# Minibinder design against a bacterial DUF2513 protein

The target was a bacterial DUF2513 domain-containing protein.

Target sequence: MSASNIERFDELTGRVLAALYAAFPVPVALCPDLFVSEASRMDDFLGMPVATEEAEFCDATICWLATAGYLHFQERDPELLQGFAGVVLTAKGLELLKAIPDSLGGSFGERLRDAAAAEGREGLRALASQVLGAGIALMLN

Starting binder sequence: SPDKARRLAELRAQYREVRDRVRELMPELMRIKKARSTSPESEEVKATGPELVAQGFALQAQIAEVEAEP

The predicted pose of the binder on its target:
């Protein structure tokens, strides 16, 4: 059974935030090729490559994170039909990722970076869900 | 080097022009795909789109090759 949209979103969110945390404050380029196995596929009707559903989902996730205020990007689609340029955490995003959820571990940002470097997708999804939950709690104050 | 920087600037300018044309055409290409249109206007767009996309990818590859030079 394929993963739900929320599970897919959580995994991508974890990977995106981990990358931005590791690079902060240096802006980076993000494109679907970094996060999905097949970002484009030949379209027989048009006779050209087009973005896959997985790439479009990745783009939607990054756009949502920007709208929610966790990251900023300078330009959308700097690569042909794909990607984001000049991506960096906002103050809100950095504050969230610097939070330390308990005394036994590091900050959310450190945990996401370490989880993204490991091969455990389920652990990354769970951590990203926890981070987003904490972010919602901060917004309600 | 100045020569590398100049060559990259020229390639990037060409790329940006092609990318902007693809960006302008892409919504129409997607509408044509969704409708599976075969009108004469649609056929002209379908002839142009793939050529521009191929040019864009070729320019990206050339930029990558020049960037990789010592």
């Amino acid at each position: 059974m394929s993963a739900s949209n929320i599970e897919r979103f959580d995994e991508l969110t974890g990977r995106v935030l981990a990358a931005l945390y590791a690079a902060f404050p240096v802006p980076v380029a993000l494109c679907p090729d970094l996060f999905v196995s097949e970002a484009s596929r030949m379209d027989d009707f048009l006779g050209m490559p087009v973005a896959t559903e997985e790439a479009e989902f990745c783009d939607a996730t990054i756009c949502w994170l920007a709208t929610a205020g966790y990251l900023h990007f300078q330009e959308r689609d700097p690569e042909l039909l794909q990607g984001f340029a000049g991506v960096v955490l906002t103050a809100k995003g950095l504050e969230l990722l610097k939070a330390i959820p308990d005394s036994l571990g590091g900050s959310f940002g450190e945990r996401l970076r370490d989880a993204a470097a490991a091969e455990g997708r389920e652990g990354l999804r769970a951590l990203a869900s926890q981070v987003l939950g904490a972010g919602i709690a901060l917004m309600l104050n | 080097s100045p020569d590398k920087a100049r060559r990259l600037a020229e390639l990037r300018a060409q790329y940006r022009e092609v990318r902007d044309r693809v960006r302008e055409l892409m919504p129409e290409l997607m509408r044509i795909k969704k409708a599976r249109s075969t009108s004469p206007e649609s056929e002209e767009v379908k002839a142009t789109g793939p050529e521009l996309v191929a040019q864009g990818f070729a320019l990206q590859a050339q930029i990558a090759e020049v960037e990789a030079e010592p």

All structures and binding outcomes were predicted from models of the complex, not measured.

## 1. Positions 26, 29 and 60

The binder received leucine in place of Met26, tyrosine in place of Leu29 and isoleucine in place of Gln60. The model suggested much weaker binding than for the starting design, which remained the reference for comparison. Met26 had rested on target Met48, and Leu29 on target Leu46 and Met48, while Gln60 only grazed target Leu80. The mutant could not be placed reliably, and no single change could be blamed.

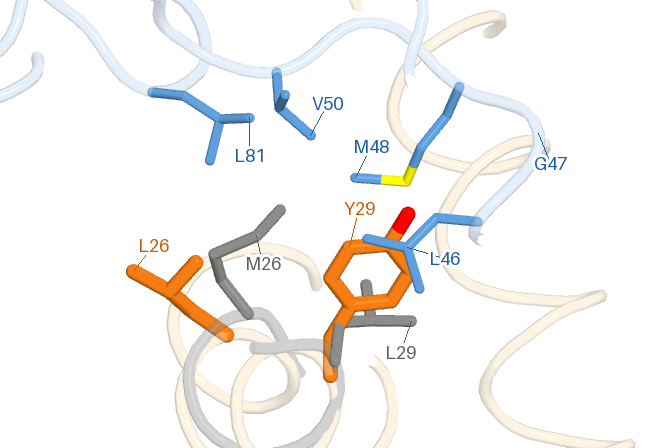
Leucine in place of Met26 and tyrosine in place of Leu29, overlaid on the reference pose, with old side chains gray, new ones orange and target residues, including Leu46 and Met48, blue. Here and below, any dashes link polar atoms that lie close in one sampled model; only those that persist from model to model count as bonds in the text.

## 2. Position 29

Phenylalanine in place of Leu29 was compared with the reference, and its predicted binding was far worse. No dependable complex emerged. Both side chains are hydrophobic, so the larger, flat ring may have fitted target Leu46 and Met48 less well.

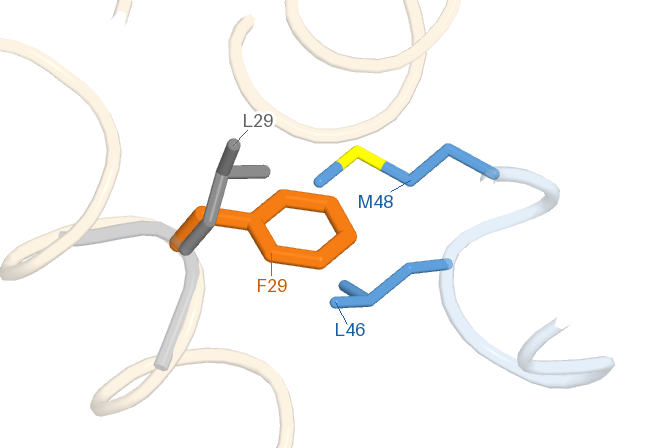
Phenylalanine in place of Leu29, overlaid on the reference pose beside target Leu46 and Met48.

## 3. Positions 15, 29 and 33

With tryptophan in place of both Tyr15 and Leu29, and leucine in place of Lys33, the mutant was expected to bind much more weakly overall. Its placement was uncertain. Leucine could not keep the salt bridge from Lys33 to target Asp43, and position 29 again carried a bulky ring; either might have contributed.

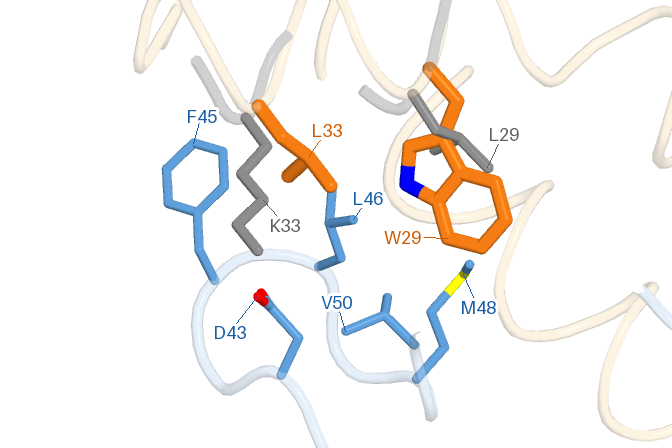
Leucine in place of Lys33 and tryptophan in place of Leu29, overlaid near target Asp43, Phe45, Leu46 and Met48.

## 4. Position 15

According to the model, glutamate in place of Tyr15 likely diminished binding greatly. Tyrosine had only brushed target Leu80, so lost contacts did not explain why no convincing complex formed. A negative charge may have been unwelcome near the target's acidic Glu79.

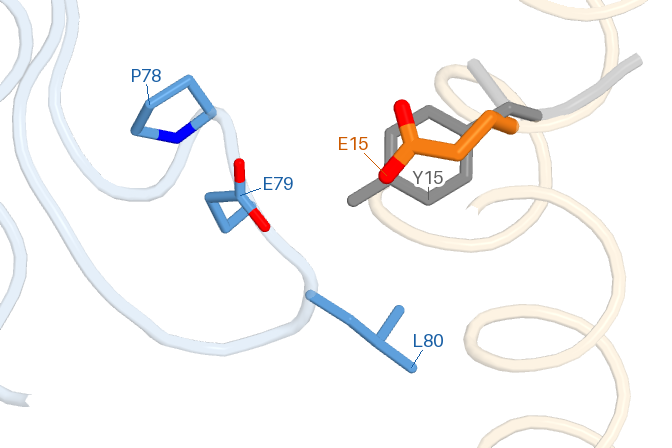
Glutamate in place of Tyr15, overlaid near target Pro78, Glu79 and Leu80.

## 5. Positions 15, 30 and 32

This mutant had tryptophan in place of Tyr15, valine in place of Met30 and leucine in place of Ile32. Against the reference, its computed binding was far poorer. The original residues had merely skimmed the target and the mutant had no settled position, leaving the cause unclear.

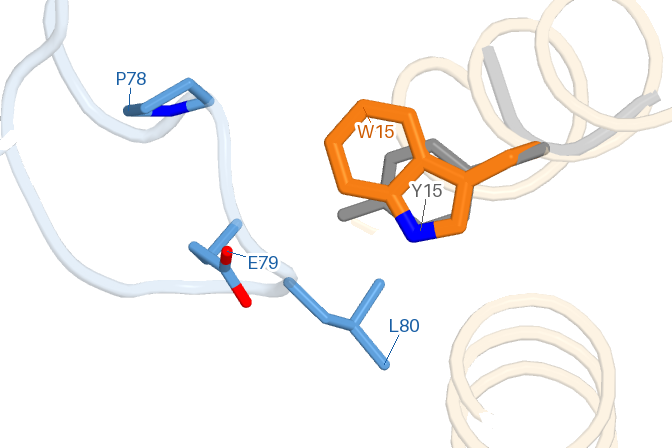
Tryptophan in place of Tyr15, overlaid near target Pro78, Glu79 and Leu80.

## 6. Positions 19, 36 and 57

All told, leucine in place of both Arg19 and Arg36, with isoleucine in place of Phe57, gave much weaker predicted binding. Arg19 had formed a salt bridge with target Glu75, Arg36 had leaned on target Phe45, and Phe57 had covered target Pro49 and Leu80. Smaller side chains may have loosened several contacts at once, though no reliable structure showed this.

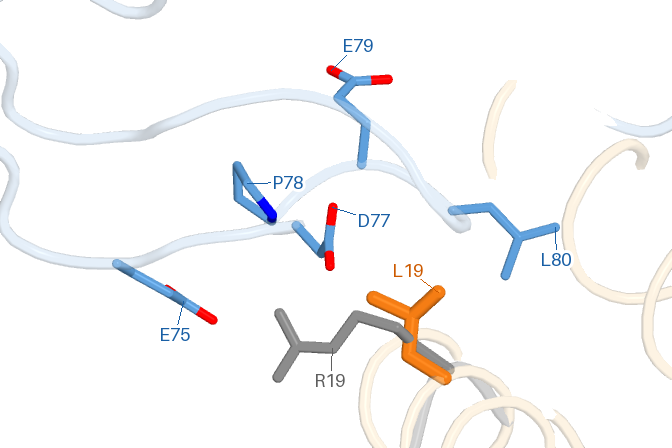
Leucine in place of Arg19, overlaid near target Glu75, Asp77 and Leu80.

## 7. Position 29

The model indicated that glutamate in place of Leu29 likely weakened binding sharply. It found no trustworthy arrangement for the pair. Burying a carboxylate against the target's nonpolar Leu46 and Met48 would cost it its surrounding water, a plausible reason for the loss.

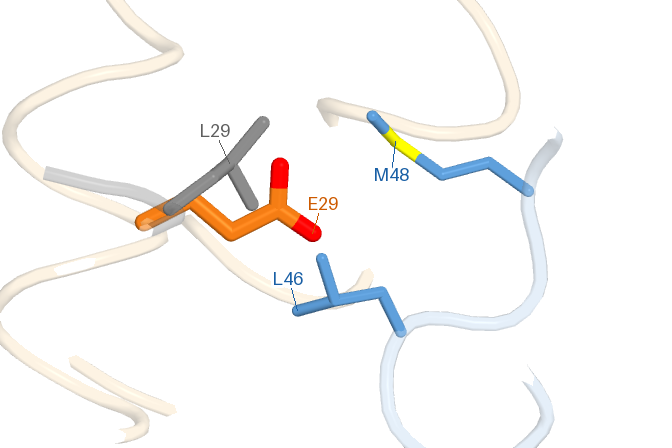
Glutamate in place of Leu29, overlaid beside target Leu46 and Met48.

## 8. Positions 19, 37 and 53

Valine in place of Arg19, isoleucine in place of Ser37 and lysine in place of Val53 were assessed together. Predicted binding fell far below the reference. The complex was unresolved, but valine could not pair with target Glu75, and lysine brought charge to where Val53 had met target Met48 and Leu80. Neither effect was isolated.

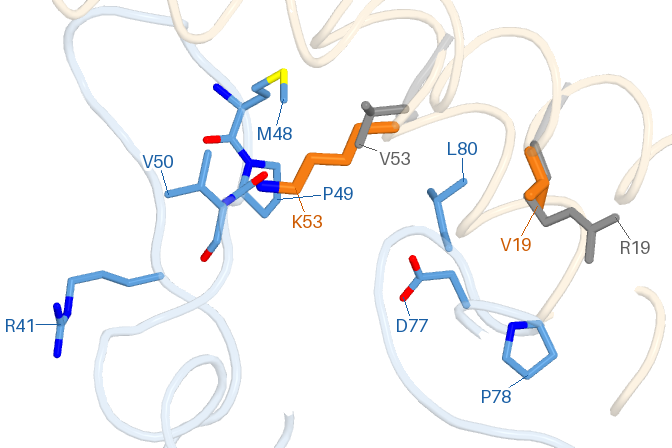
Lysine in place of Val53 and valine in place of Arg19, overlaid near target Met48, Pro49, Asp77 and Leu80.

## 9. Position 37

Overall, the mutant with aspartate in place of Ser37 was predicted to bind more strongly, and it became the reference. This loop position only grazed target Phe45 before and after, so its own contacts did not explain the gain. Elsewhere in the new model, Tyr15 hydrogen-bonded to target Asp77 and Arg23 formed a salt bridge with target Glu79.

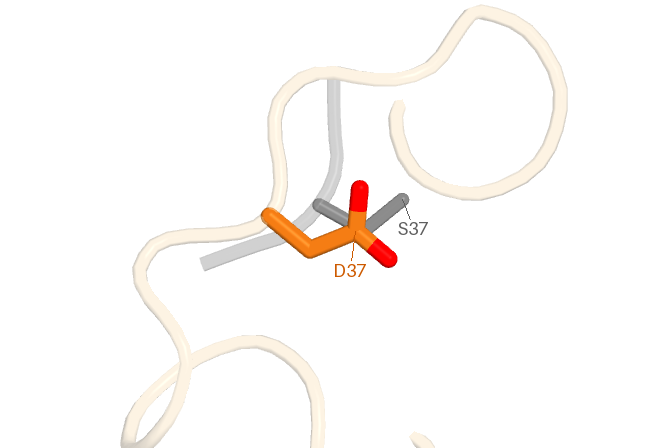
Aspartate in place of Ser37, with no target residue near enough to draw.

## 10. Positions 15, 19 and 53

By the model's account, leucine in place of Tyr15, glutamate in place of Arg19 and phenylalanine in place of Val53 likely reduced binding greatly. Leu15 lost the hydrogen bond to target Asp77, and Glu19 traded a salt bridge for probable repulsion from target Glu75 and Asp77. Phe53 additionally reached target Pro49 and Glu79, but binder Phe57 and Gln60 lost their holds on target Leu80, and Arg23 lost its salt bridge.

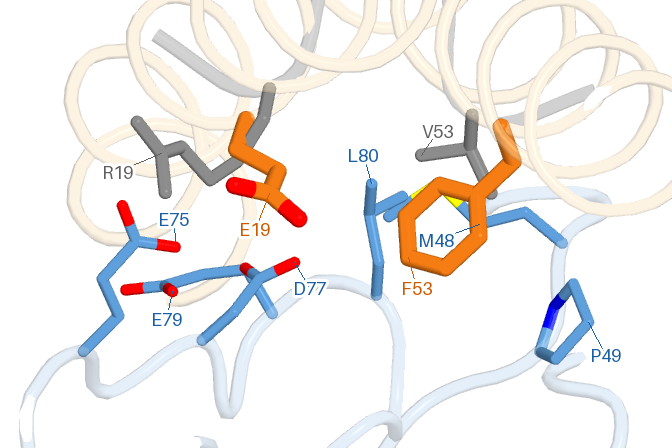
Glutamate in place of Arg19 and phenylalanine in place of Val53, with target Met48, Glu75, Asp77 and Leu80.

## 11. Position 23

Glutamine in place of Arg23 was compared with the reference, and its predicted binding was about equal. Gln23 still lay against target Glu79, without the salt bridge or the hydrogen bond to the backbone of target Arg76. Those bonds therefore seemed dispensable. The change was not kept.

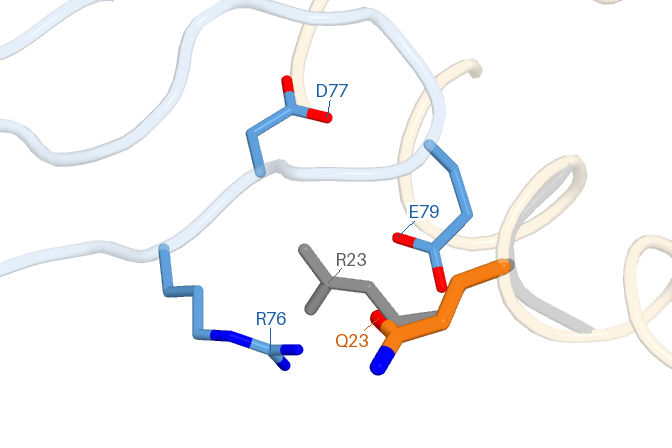
Glutamine in place of Arg23, with target Arg76, Asp77 and Glu79.

## 12. Positions 22, 26 and 29

Taken together, isoleucine in place of Val22, lysine in place of Met26 and valine in place of Leu29 made computed binding much weaker. Lys26 gained a salt bridge to target Glu79 but left target Met48, and Arg19 came away from target Leu80. Ile22 and Val29 retained their positions' partners. The new charge pair apparently could not offset the lost hydrophobic packing.

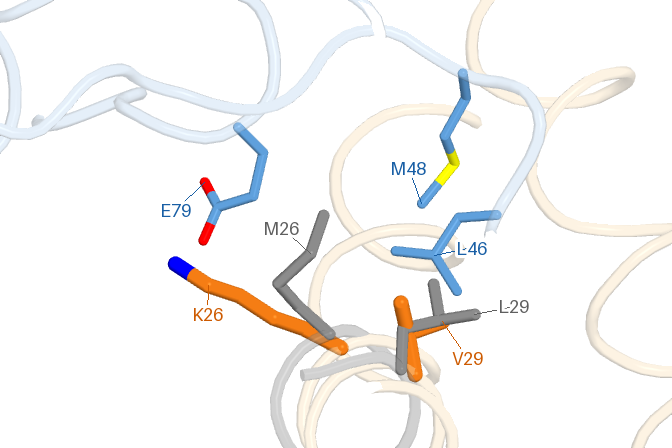
Valine in place of Leu29 and lysine in place of Met26, with target Leu46, Met48 and Glu79.

## 13. Position 19

In the model, asparagine in place of Arg19 likely had little effect on binding, and it was not adopted. Asn19 gave up the salt bridge to target Glu75 but hydrogen-bonded to target Asp77 and still touched target Leu80. One polar contact seemed to substitute for another.

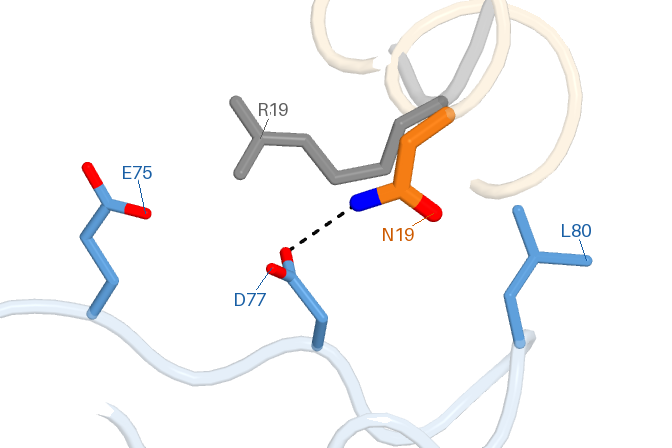
Asparagine in place of Arg19, with target Glu75, Asp77 and Leu80.

## 14. Position 37

Phenylalanine in place of Asp37 was set against the reference. Its predicted binding was far worse. Aspartate had hardly touched target Phe45, so contacts did not explain the absence of a credible complex; the effect may have run through the binder loop's shape.

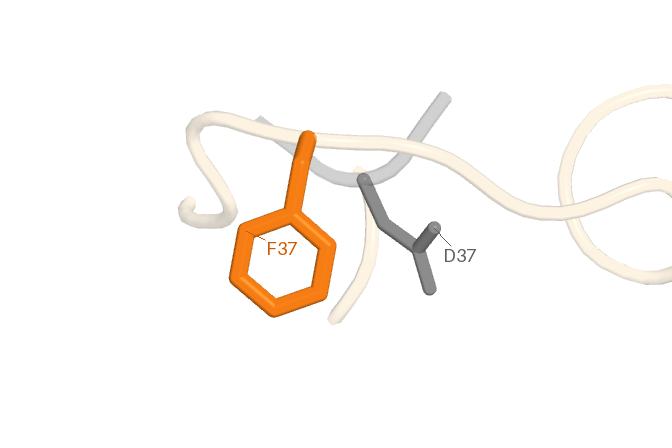
Phenylalanine in place of Asp37, overlaid on the reference pose, with no target residue near enough to draw.

## 15. Position 36

On the whole, the mutant with isoleucine in place of Arg36 was expected to bind much more weakly. Arginine's long side chain had lain against target Phe45. Shorter, branched isoleucine may have missed that ring or strained the loop, but its placement was too uncertain to tell.

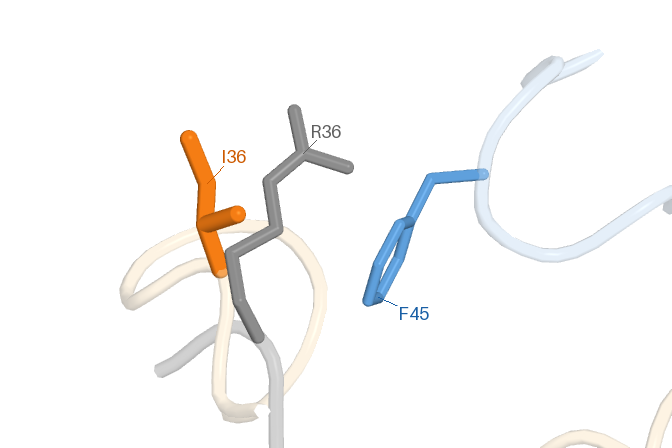
Isoleucine in place of Arg36, with target Phe45.

## 16. Positions 23, 30 and 48

According to the model, histidine in place of Arg23, glutamate in place of Met30 and arginine in place of Thr48 likely enhanced binding. This mutant became the reference. His23 hydrogen-bonded to target Glu79, replacing arginine's polar contacts, while Glu30 and Arg48 made no lasting contact with the target.

Binder Ile32 and Lys33 settled onto target Phe45 as Arg36 left it. Val22 reached target Glu79, and Arg19 left target Leu80. This repacking may have helped, but no single change could be credited.

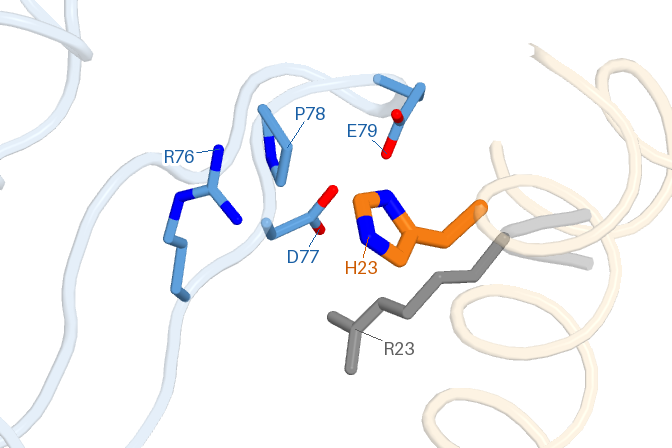
Histidine in place of Arg23, with target Arg76, Asp77, Pro78 and Glu79.

## 17. Positions 15, 29 and 46

This mutant carried phenylalanine in place of Tyr15, threonine in place of Leu29 and isoleucine in place of Lys46. Its modelled binding was judged far worse than the reference's. Phenylalanine lacked the hydroxyl for bonding to target Asp77, threonine offered less nonpolar surface to target Leu46 and Met48, and Lys46 had rested on target Phe45. With no dependable structure, any of these could have mattered.

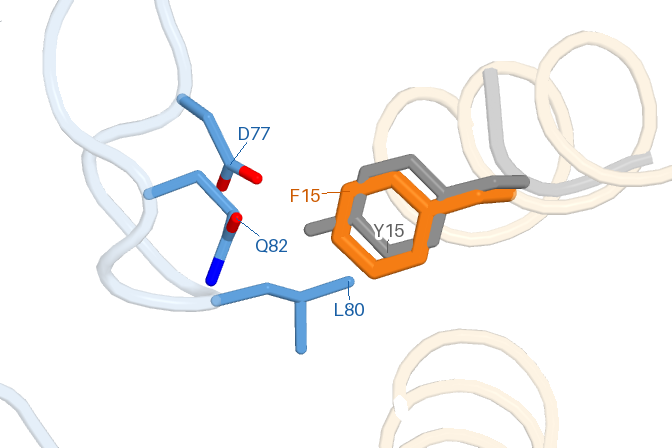
Phenylalanine in place of Tyr15, overlaid near target Asp77, Leu80 and Gln82.

## 18. Position 50

All told, isoleucine in place of Pro50 left predicted binding about the same, and proline was retained. Ile50 touched target Gly47 but no longer target Met48, and binder Lys33 came near the similarly charged target Arg41. Neither shift appeared costly.

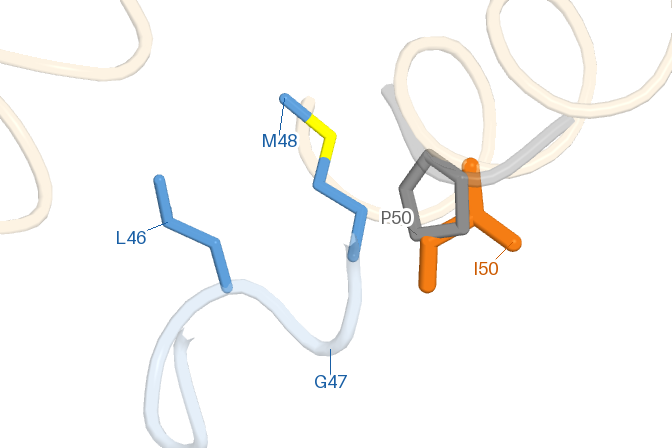
Isoleucine in place of Pro50, with target Leu46, Gly47 and Met48.

## 19. Positions 23, 49 and 50

The model suggested that phenylalanine in place of His23, histidine in place of Gly49 and isoleucine in place of Pro50 likely cut binding severely. No clear binding mode emerged. Since Ile50 alone had been tolerated, likelier causes were the lost hydrogen bond to target Glu79 or crowding where Gly49 had skirted target Met48.

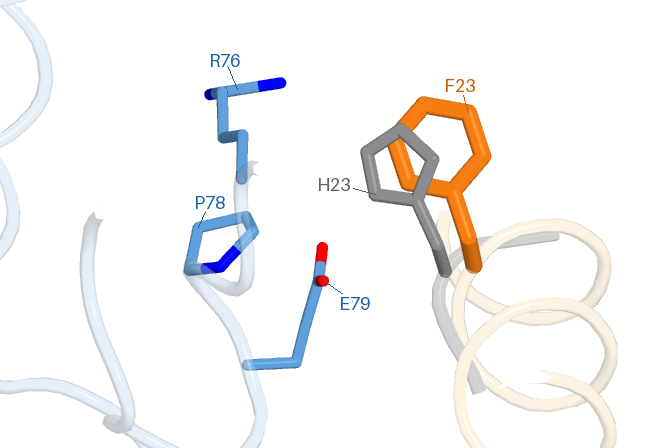
Phenylalanine in place of His23, overlaid near target Arg76, Pro78 and Glu79.

## The resulting design

The best design was mutant 16, predicted to bind far better than the start. It carried aspartate in place of Ser37, histidine in place of Arg23, glutamate in place of Met30 and arginine in place of Thr48.

Final binder sequence: SPDKARRLAELRAQYREVRDRVHELMPELERIKKARDTSPESEEVKARGPELVAQGFALQAQIAEVEAEP

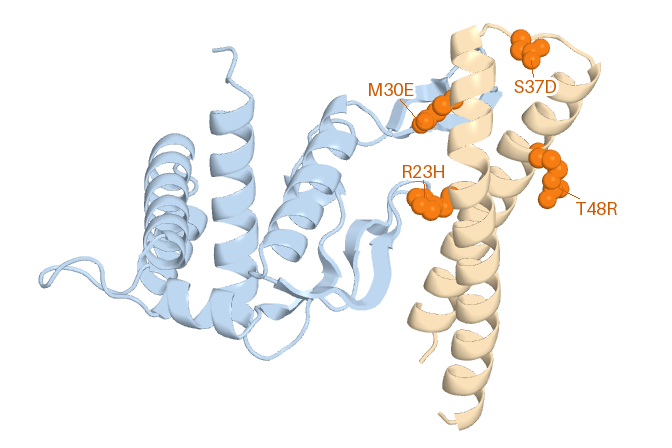
The final complex, with the target pale blue, the binder pale orange and side chains differing from the start as orange spheres.

## What the predictions favored

The predictions favored hydrophobic cover for two target patches: binder Met26, Leu29 and Pro50 over target Leu46 to Met48, and binder Val22, Val53 and Phe57 around target Leu80. Every mutant that replaced Leu29 fared much worse, although only phenylalanine and glutamate were tested alone. Position 50 accepted isoleucine.

Along the target's acidic Glu75, Asp77 and Glu79, they favored hydrogen-bond donors: tyrosine at binder position 15, arginine or asparagine at 19, and histidine, arginine or glutamine at 23. Positive charge at 19 or 23 seemed individually optional. In the best model, Gln60 also bonded to target Gln82 and the Leu80 backbone, while binder Ile32, Lys33 and Lys46 surrounded target Phe45 and Lys33 paired with target Asp43. The binder loop did best with Arg36 and Asp37.

The predictions argued against an aromatic ring or acid at 29, glutamate at 15, and hydrophobic replacements at 36 or 37. Less certainly, because these came with other changes, they also disfavored glutamate at 19 and lysine at 26 or 53.